A proline in a loop, between a strand and the face of a neighbouring helix, is the landmark of this site on a YbaB/EbfC family DNA-binding protein from Nocardiaceae. The binder is a 119-residue nanobody. All structures and binding outcomes here are computed predictions, not measurements.

Target: MTHARTTELDALVGRVQHRLDILRETHEQLDRIRFRVTSPDNLVTVVADGSGAMVELELAENLRSVSARRLSSTIATVAADAALAALDQREAILQSLQASLTDS

Starting nanobody: QVQLQESGGGLVQAGGSLRLSCAASGFTFSLYAMGWYRQAPGKEREFVAAIFRTGETLYADSVKGRFTISRDNAKNTVYLQMNSLKPEDTAVYYCAAYRALINGSKEYWGQGTQVTVSS

Numbering is sequential along each chain, not by an antibody scheme. Each nanobody mutant is compared with the reference, meaning the best design so far. Initially that is the starting design, which has no reliably modelled pose on the target.

## Mutant 1: L58→K

Lysine replaces a CDR2 leucine whose contacts are unknown. With this edit, binding is expected to decrease relative to the reference. The mutant cannot be placed reliably either, so contacts offer no explanation.

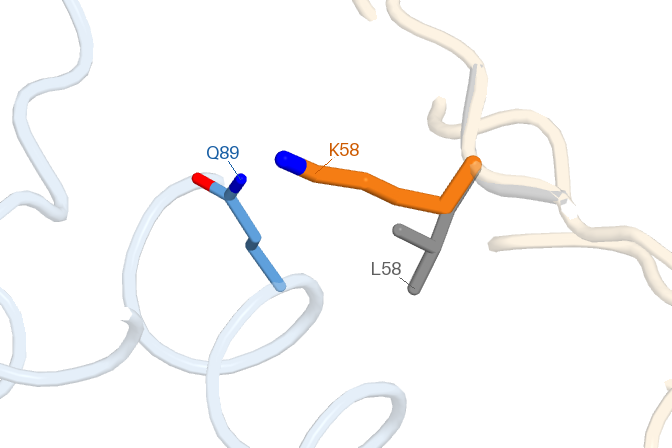
L58→K near target Q89, with the old binder laid onto the new pose, the old side chain gray, the new one orange and target residues blue. In every panel, a dashed line is a polar contact in that particular model; the text follows the consensus of the predictions, so the two can differ.

## Mutant 2: A50→Y

The binder is altered by swapping a small CDR2 alanine for tyrosine. Its predicted grip loosens. The extra bulk may be hard to accommodate, but with both poses uncertain, that is a guess.

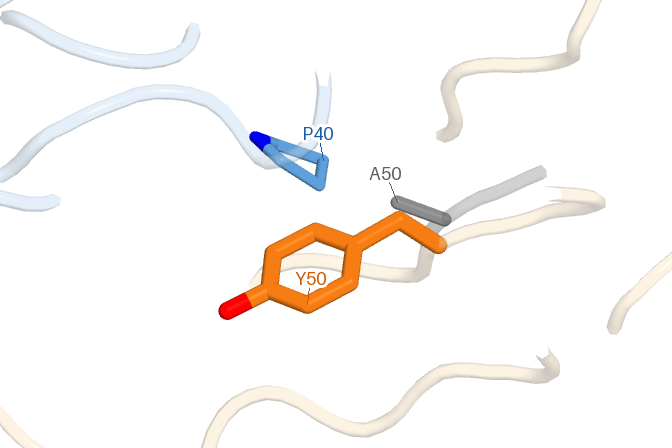
A50→Y with target P40.

## Mutant 3: F52→W

Bearing a larger aromatic ring at this CDR2 position, the binder is predicted to bind less strongly. Neither version has a dependable pose from which to read a cause.

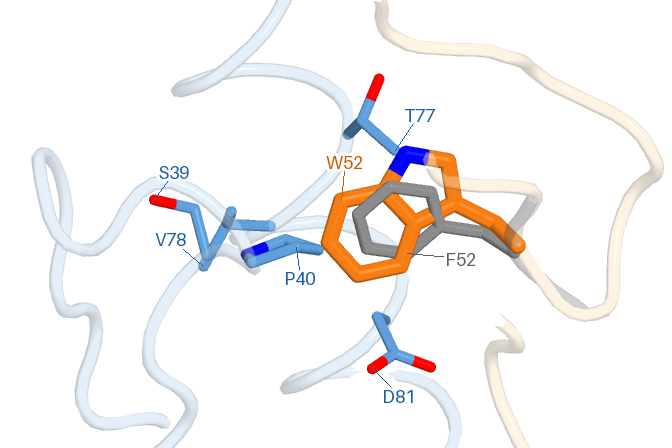
F52→W with target P40, T77 and D81.

## Mutant 4: E56→I

A CDR2 glutamate becomes a branched, hydrophobic isoleucine. What this does to predicted binding is reduce it. The interface remains unresolved, and so does the reason.

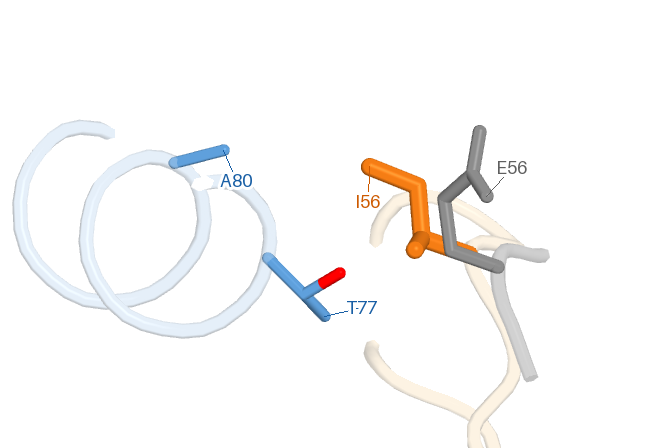
E56→I with target T77 and A80.

## Mutant 5: Y98→D

Once aspartate replaces this CDR3 tyrosine, binding is expected to fall below the reference. Losing an aromatic surface may matter, although there are no trustworthy contacts to check.

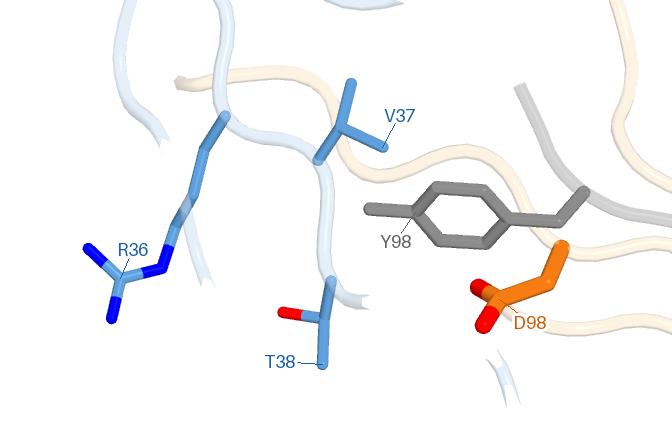
Y98→D with target R36, V37 and T38.

## Mutant 6: I102→P

Proline replaces a CDR3 isoleucine with no established partners. The modelled grip tightens, and this mutant becomes the reference.

There is now a well-defined pose, with P102 resting against the target's strand residue F35 and helix residue Q89. Proline restricts the backbone, so it may hold CDR3 in a shape that suits this surface.

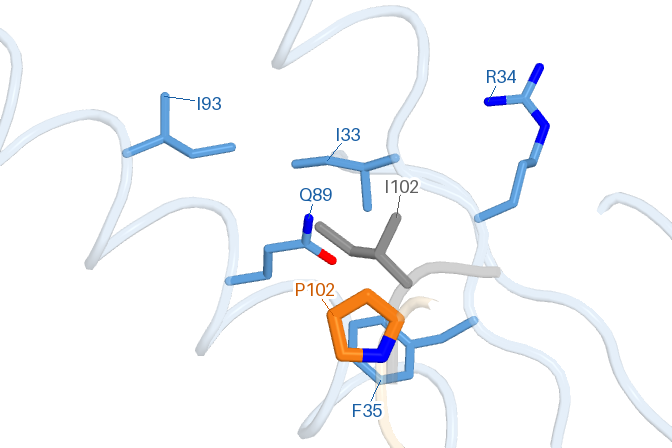
I102→P with target F35, Q89 and their neighbours.

## Mutant 7: L58→E

In the reference, binder L58 lies against T74 on the target helix. Bearing glutamate here, the binder is predicted to bind far less strongly.

The pose becomes uncertain again. A likely reason is that a carboxylate is costly to bury where leucine provides nonpolar packing.

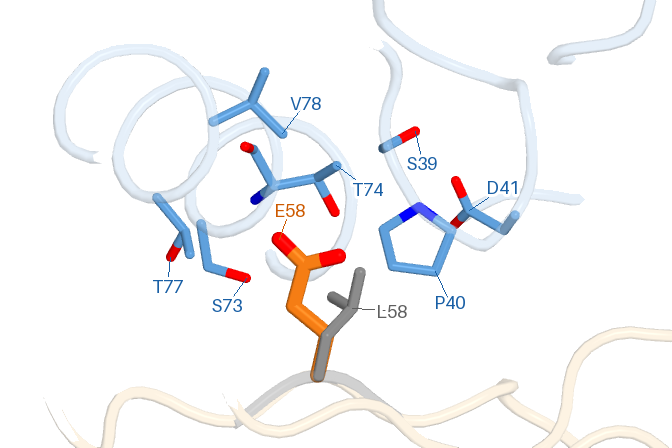
L58→E laid onto the earlier design's pose, with target P40, D41, T74 and T77.

## Mutant 8: T54→D

T54, in CDR2, only grazes target L84. What aspartate does to predicted binding is essentially nothing, so threonine stays.

D54 brushes target A80 and L84. The position probably lies at the rim of the interface, where a charge can remain in water.

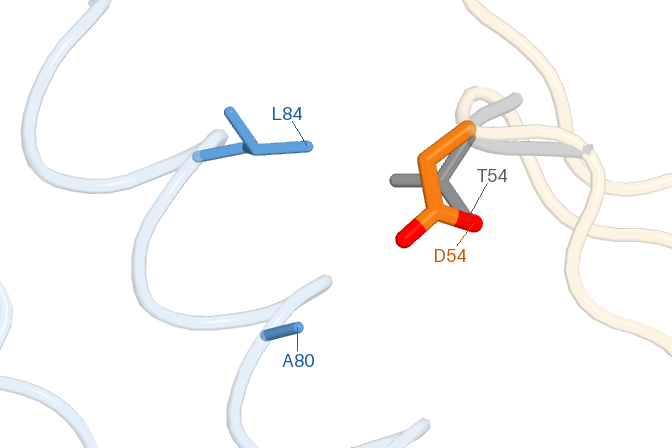
T54→D with target A80 and L84.

## Mutant 9: E56→S

Binder E56 sits against T77 on the target helix. Once serine takes its place, binding is expected to increase, and the edit is carried forward.

S56 makes only light contact with T77 in this model, so extra packing does not explain the gain. Since isoleucine fares worse than glutamate in the starting design, the preference may be for something small and polar.

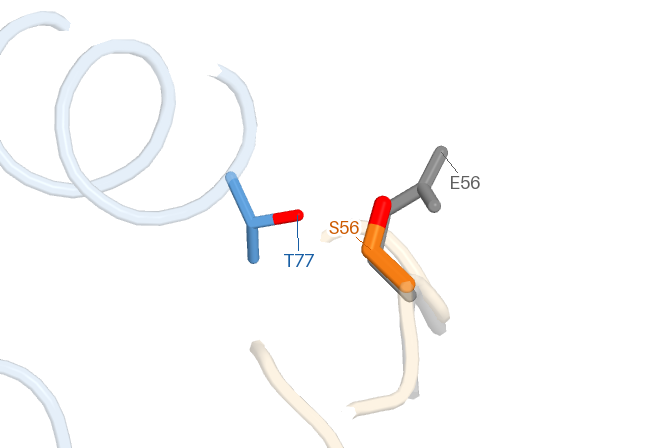
E56→S with target T77.

## Mutant 10: Y98→W

Binder Y98 skims target R36, V37 and T38, and is exchanged for tryptophan. The predicted grip tightens, giving a new reference.

W98 settles against target P40, the loop proline. Aromatic faces pair well with proline rings, and the larger indole plausibly reaches a surface that tyrosine misses.

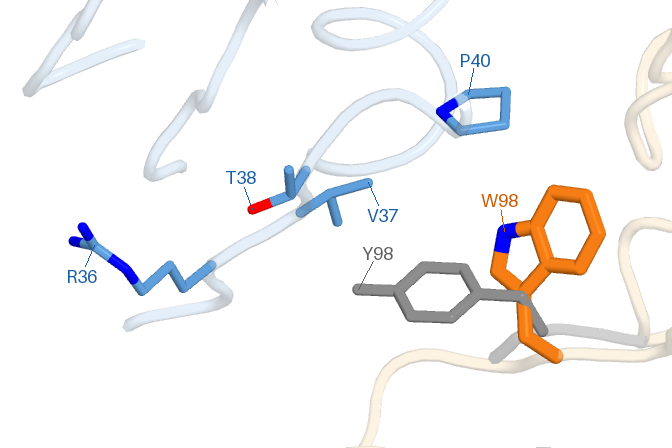
Y98→W with target R36, V37, T38 and P40.

## Mutant 11: L101→V

L101, in CDR3, has only glancing contact with target F35. With valine there, the binder is predicted to bind more strongly, and the edit is kept.

V101 touches F35 just as lightly, while binder A100 loses its packing against that ring. The contacts do not account for the improvement.

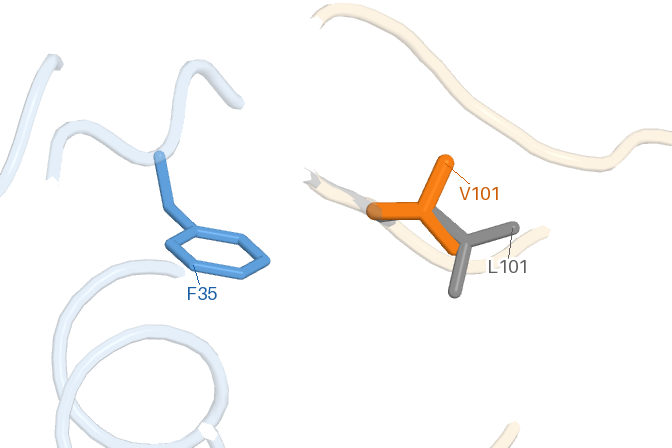
L101→V with target F35.

## Mutant 12: L58→T

Binder L58 now bridges the target's loop and helix, meeting P40, T74 and T77. What threonine does to computed binding is reduce it sharply.

T58 just reaches P40 and T74 and no longer meets T77. It is probably too short and too polar to fill the space that leucine occupies.

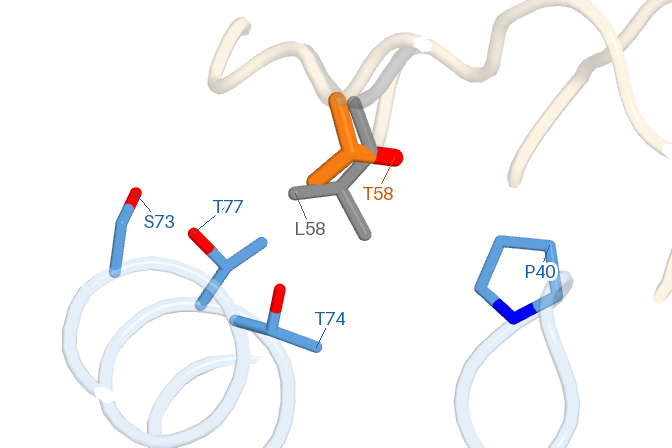
L58→T with target P40, S73, T74 and T77.

## Mutant 13: W98→L

Binder W98 rests on target P40. Once it becomes leucine, binding is expected to drop far below the reference.

L98 still contacts P40, and binder A100 regains target F35. However, binder L58 loses its packing with target P40 and T77, and the salt bridge from binder D61 to target R70 disappears. This suggests that the broad indole helps seat the whole nanobody in a way a smaller hydrophobic group cannot.

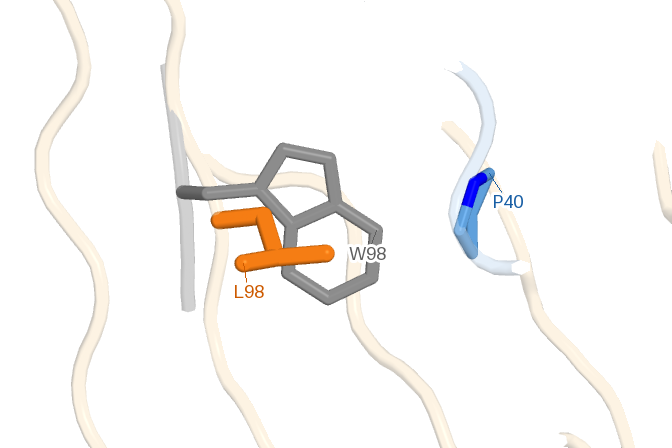
W98→L with target P40.

## Mutant 14: R99→Y

Tyrosine replaces CDR3 R99, which is in marginal contact with target D88. The modelled grip loosens greatly.

Y99 finds no consistent partner on the target. Arginine may supply attraction to the acidic D88 or support the shape of CDR3, but its faint contact alone hardly explains so large a loss.

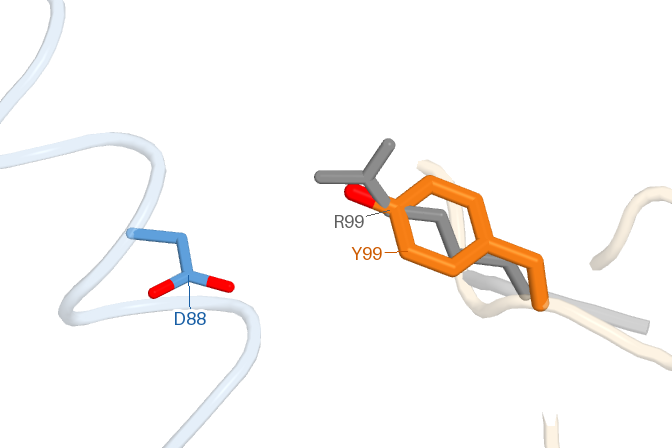
R99→Y with target D88.

## Mutant 15: P102→Y

Binder P102 lies against target F35. Carrying tyrosine instead, the binder is predicted to bind more weakly.

Y102 merely grazes F35, although binder A100 picks up packing there. Proline outranks both isoleucine and tyrosine, which fits a need for a compact residue that constrains the loop.

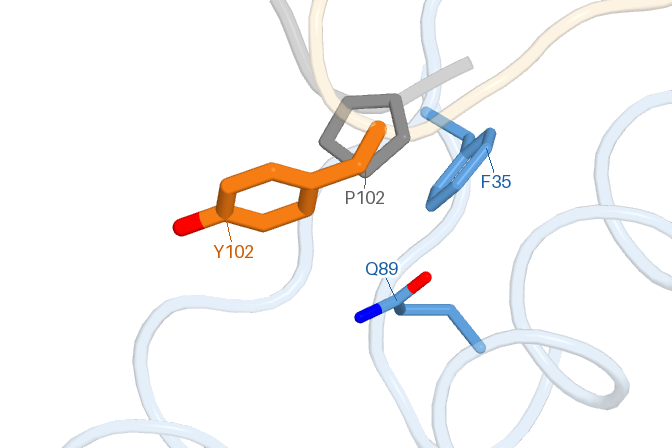
P102→Y with target F35 and Q89.

## Mutant 16: F52→W

This edit returns in a reference where binder F52 meets target P40, T77 and D81. Its effect on predicted binding is to reduce it.

W52 keeps those partners and adds a hydrogen bond to D81, while binder R53 gains one to the backbone of target L84. In exchange, binder Y37 loses its hydrogen bond to the P40 backbone, and binder A50 and L58 lose packing against P40 and T74, respectively. The larger ring seems to displace its neighbours at a cost the new bonds do not repay.

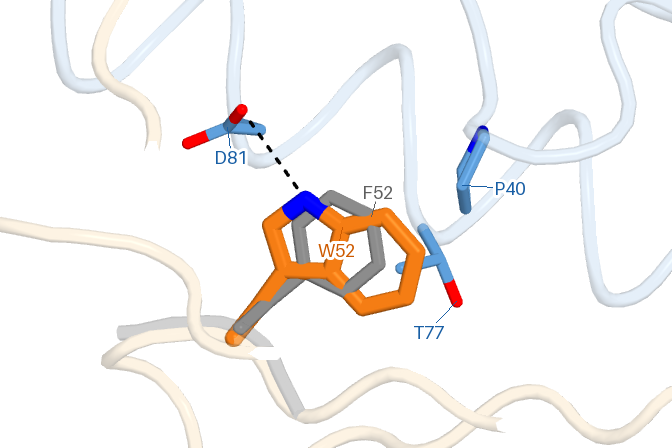
F52→W with target P40, T77 and D81.

## Mutant 17: L58→S

Serine replaces the leucine that spans target P40, T74 and T77. With this edit, binding is expected to decrease steeply relative to the reference.

S58 has no lasting contact with the target. Together with lysine, glutamate and threonine, it points to a position that needs nonpolar bulk.

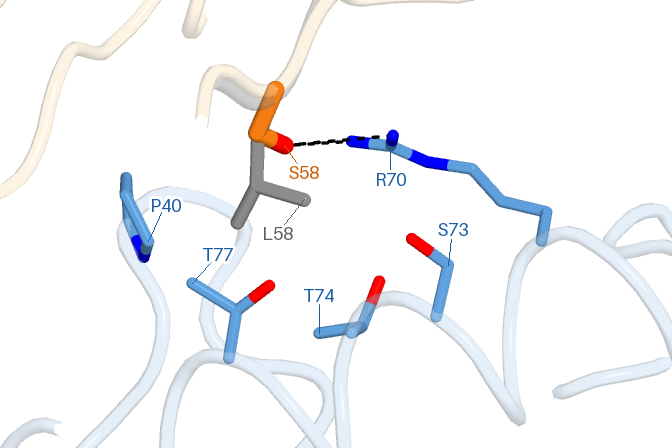
L58→S with target P40, T74, T77 and nearby residues.

## What the predictions favor

The best design overall is mutant 11, which carries E56→S/Y98→W/L101→V/I102→P and is predicted to bind far better than the start.

Final nanobody: QVQLQESGGGLVQAGGSLRLSCAASGFTFSLYAMGWYRQAPGKEREFVAAIFRTGSTLYADSVKGRFTISRDNAKNTVYLQMNSLKPEDTAVYYCAAWRAVPNGSKEYWGQGTQVTVSS

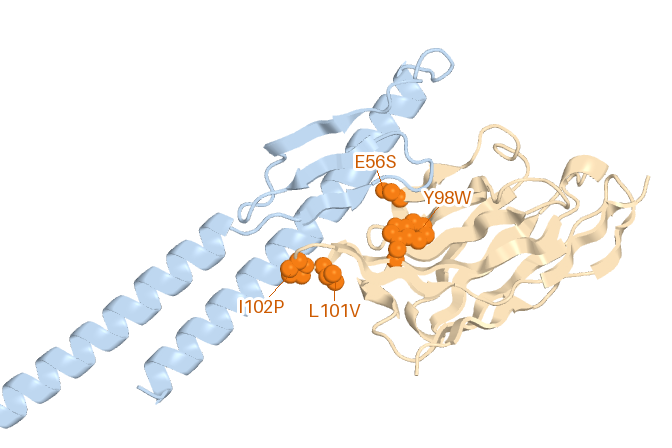
The final complex, with the target pale blue, the binder pale orange and side chains that differ from the start as orange spheres.

The modelled interface is well defined and centres on target P40. Binder F47, A50, F52, L58 and W98 surround this proline, while framework Y37 hydrogen-bonds to its backbone. The predictions favor closely fitted nonpolar side chains here: a broad aromatic at 98, phenylalanine over tryptophan at 52, leucine at 58 and, on weaker evidence, something small at 50.

Along the target helix, binder F52, S56 and L58 share T77 in the final model, with a small polar residue preferred at 56. Salt bridges flank this patch, from binder D61 to target R70 and from binder R53 to target D88, though no mutant edits either binder residue. Near target F35, the favored CDR3 has valine at 101 and proline at 102.

The edits to avoid, by these predictions, are charged or small polar residues at binder position 58, a smaller side chain at 98, extra bulk at 50, 52 or 102, and tyrosine in place of R99.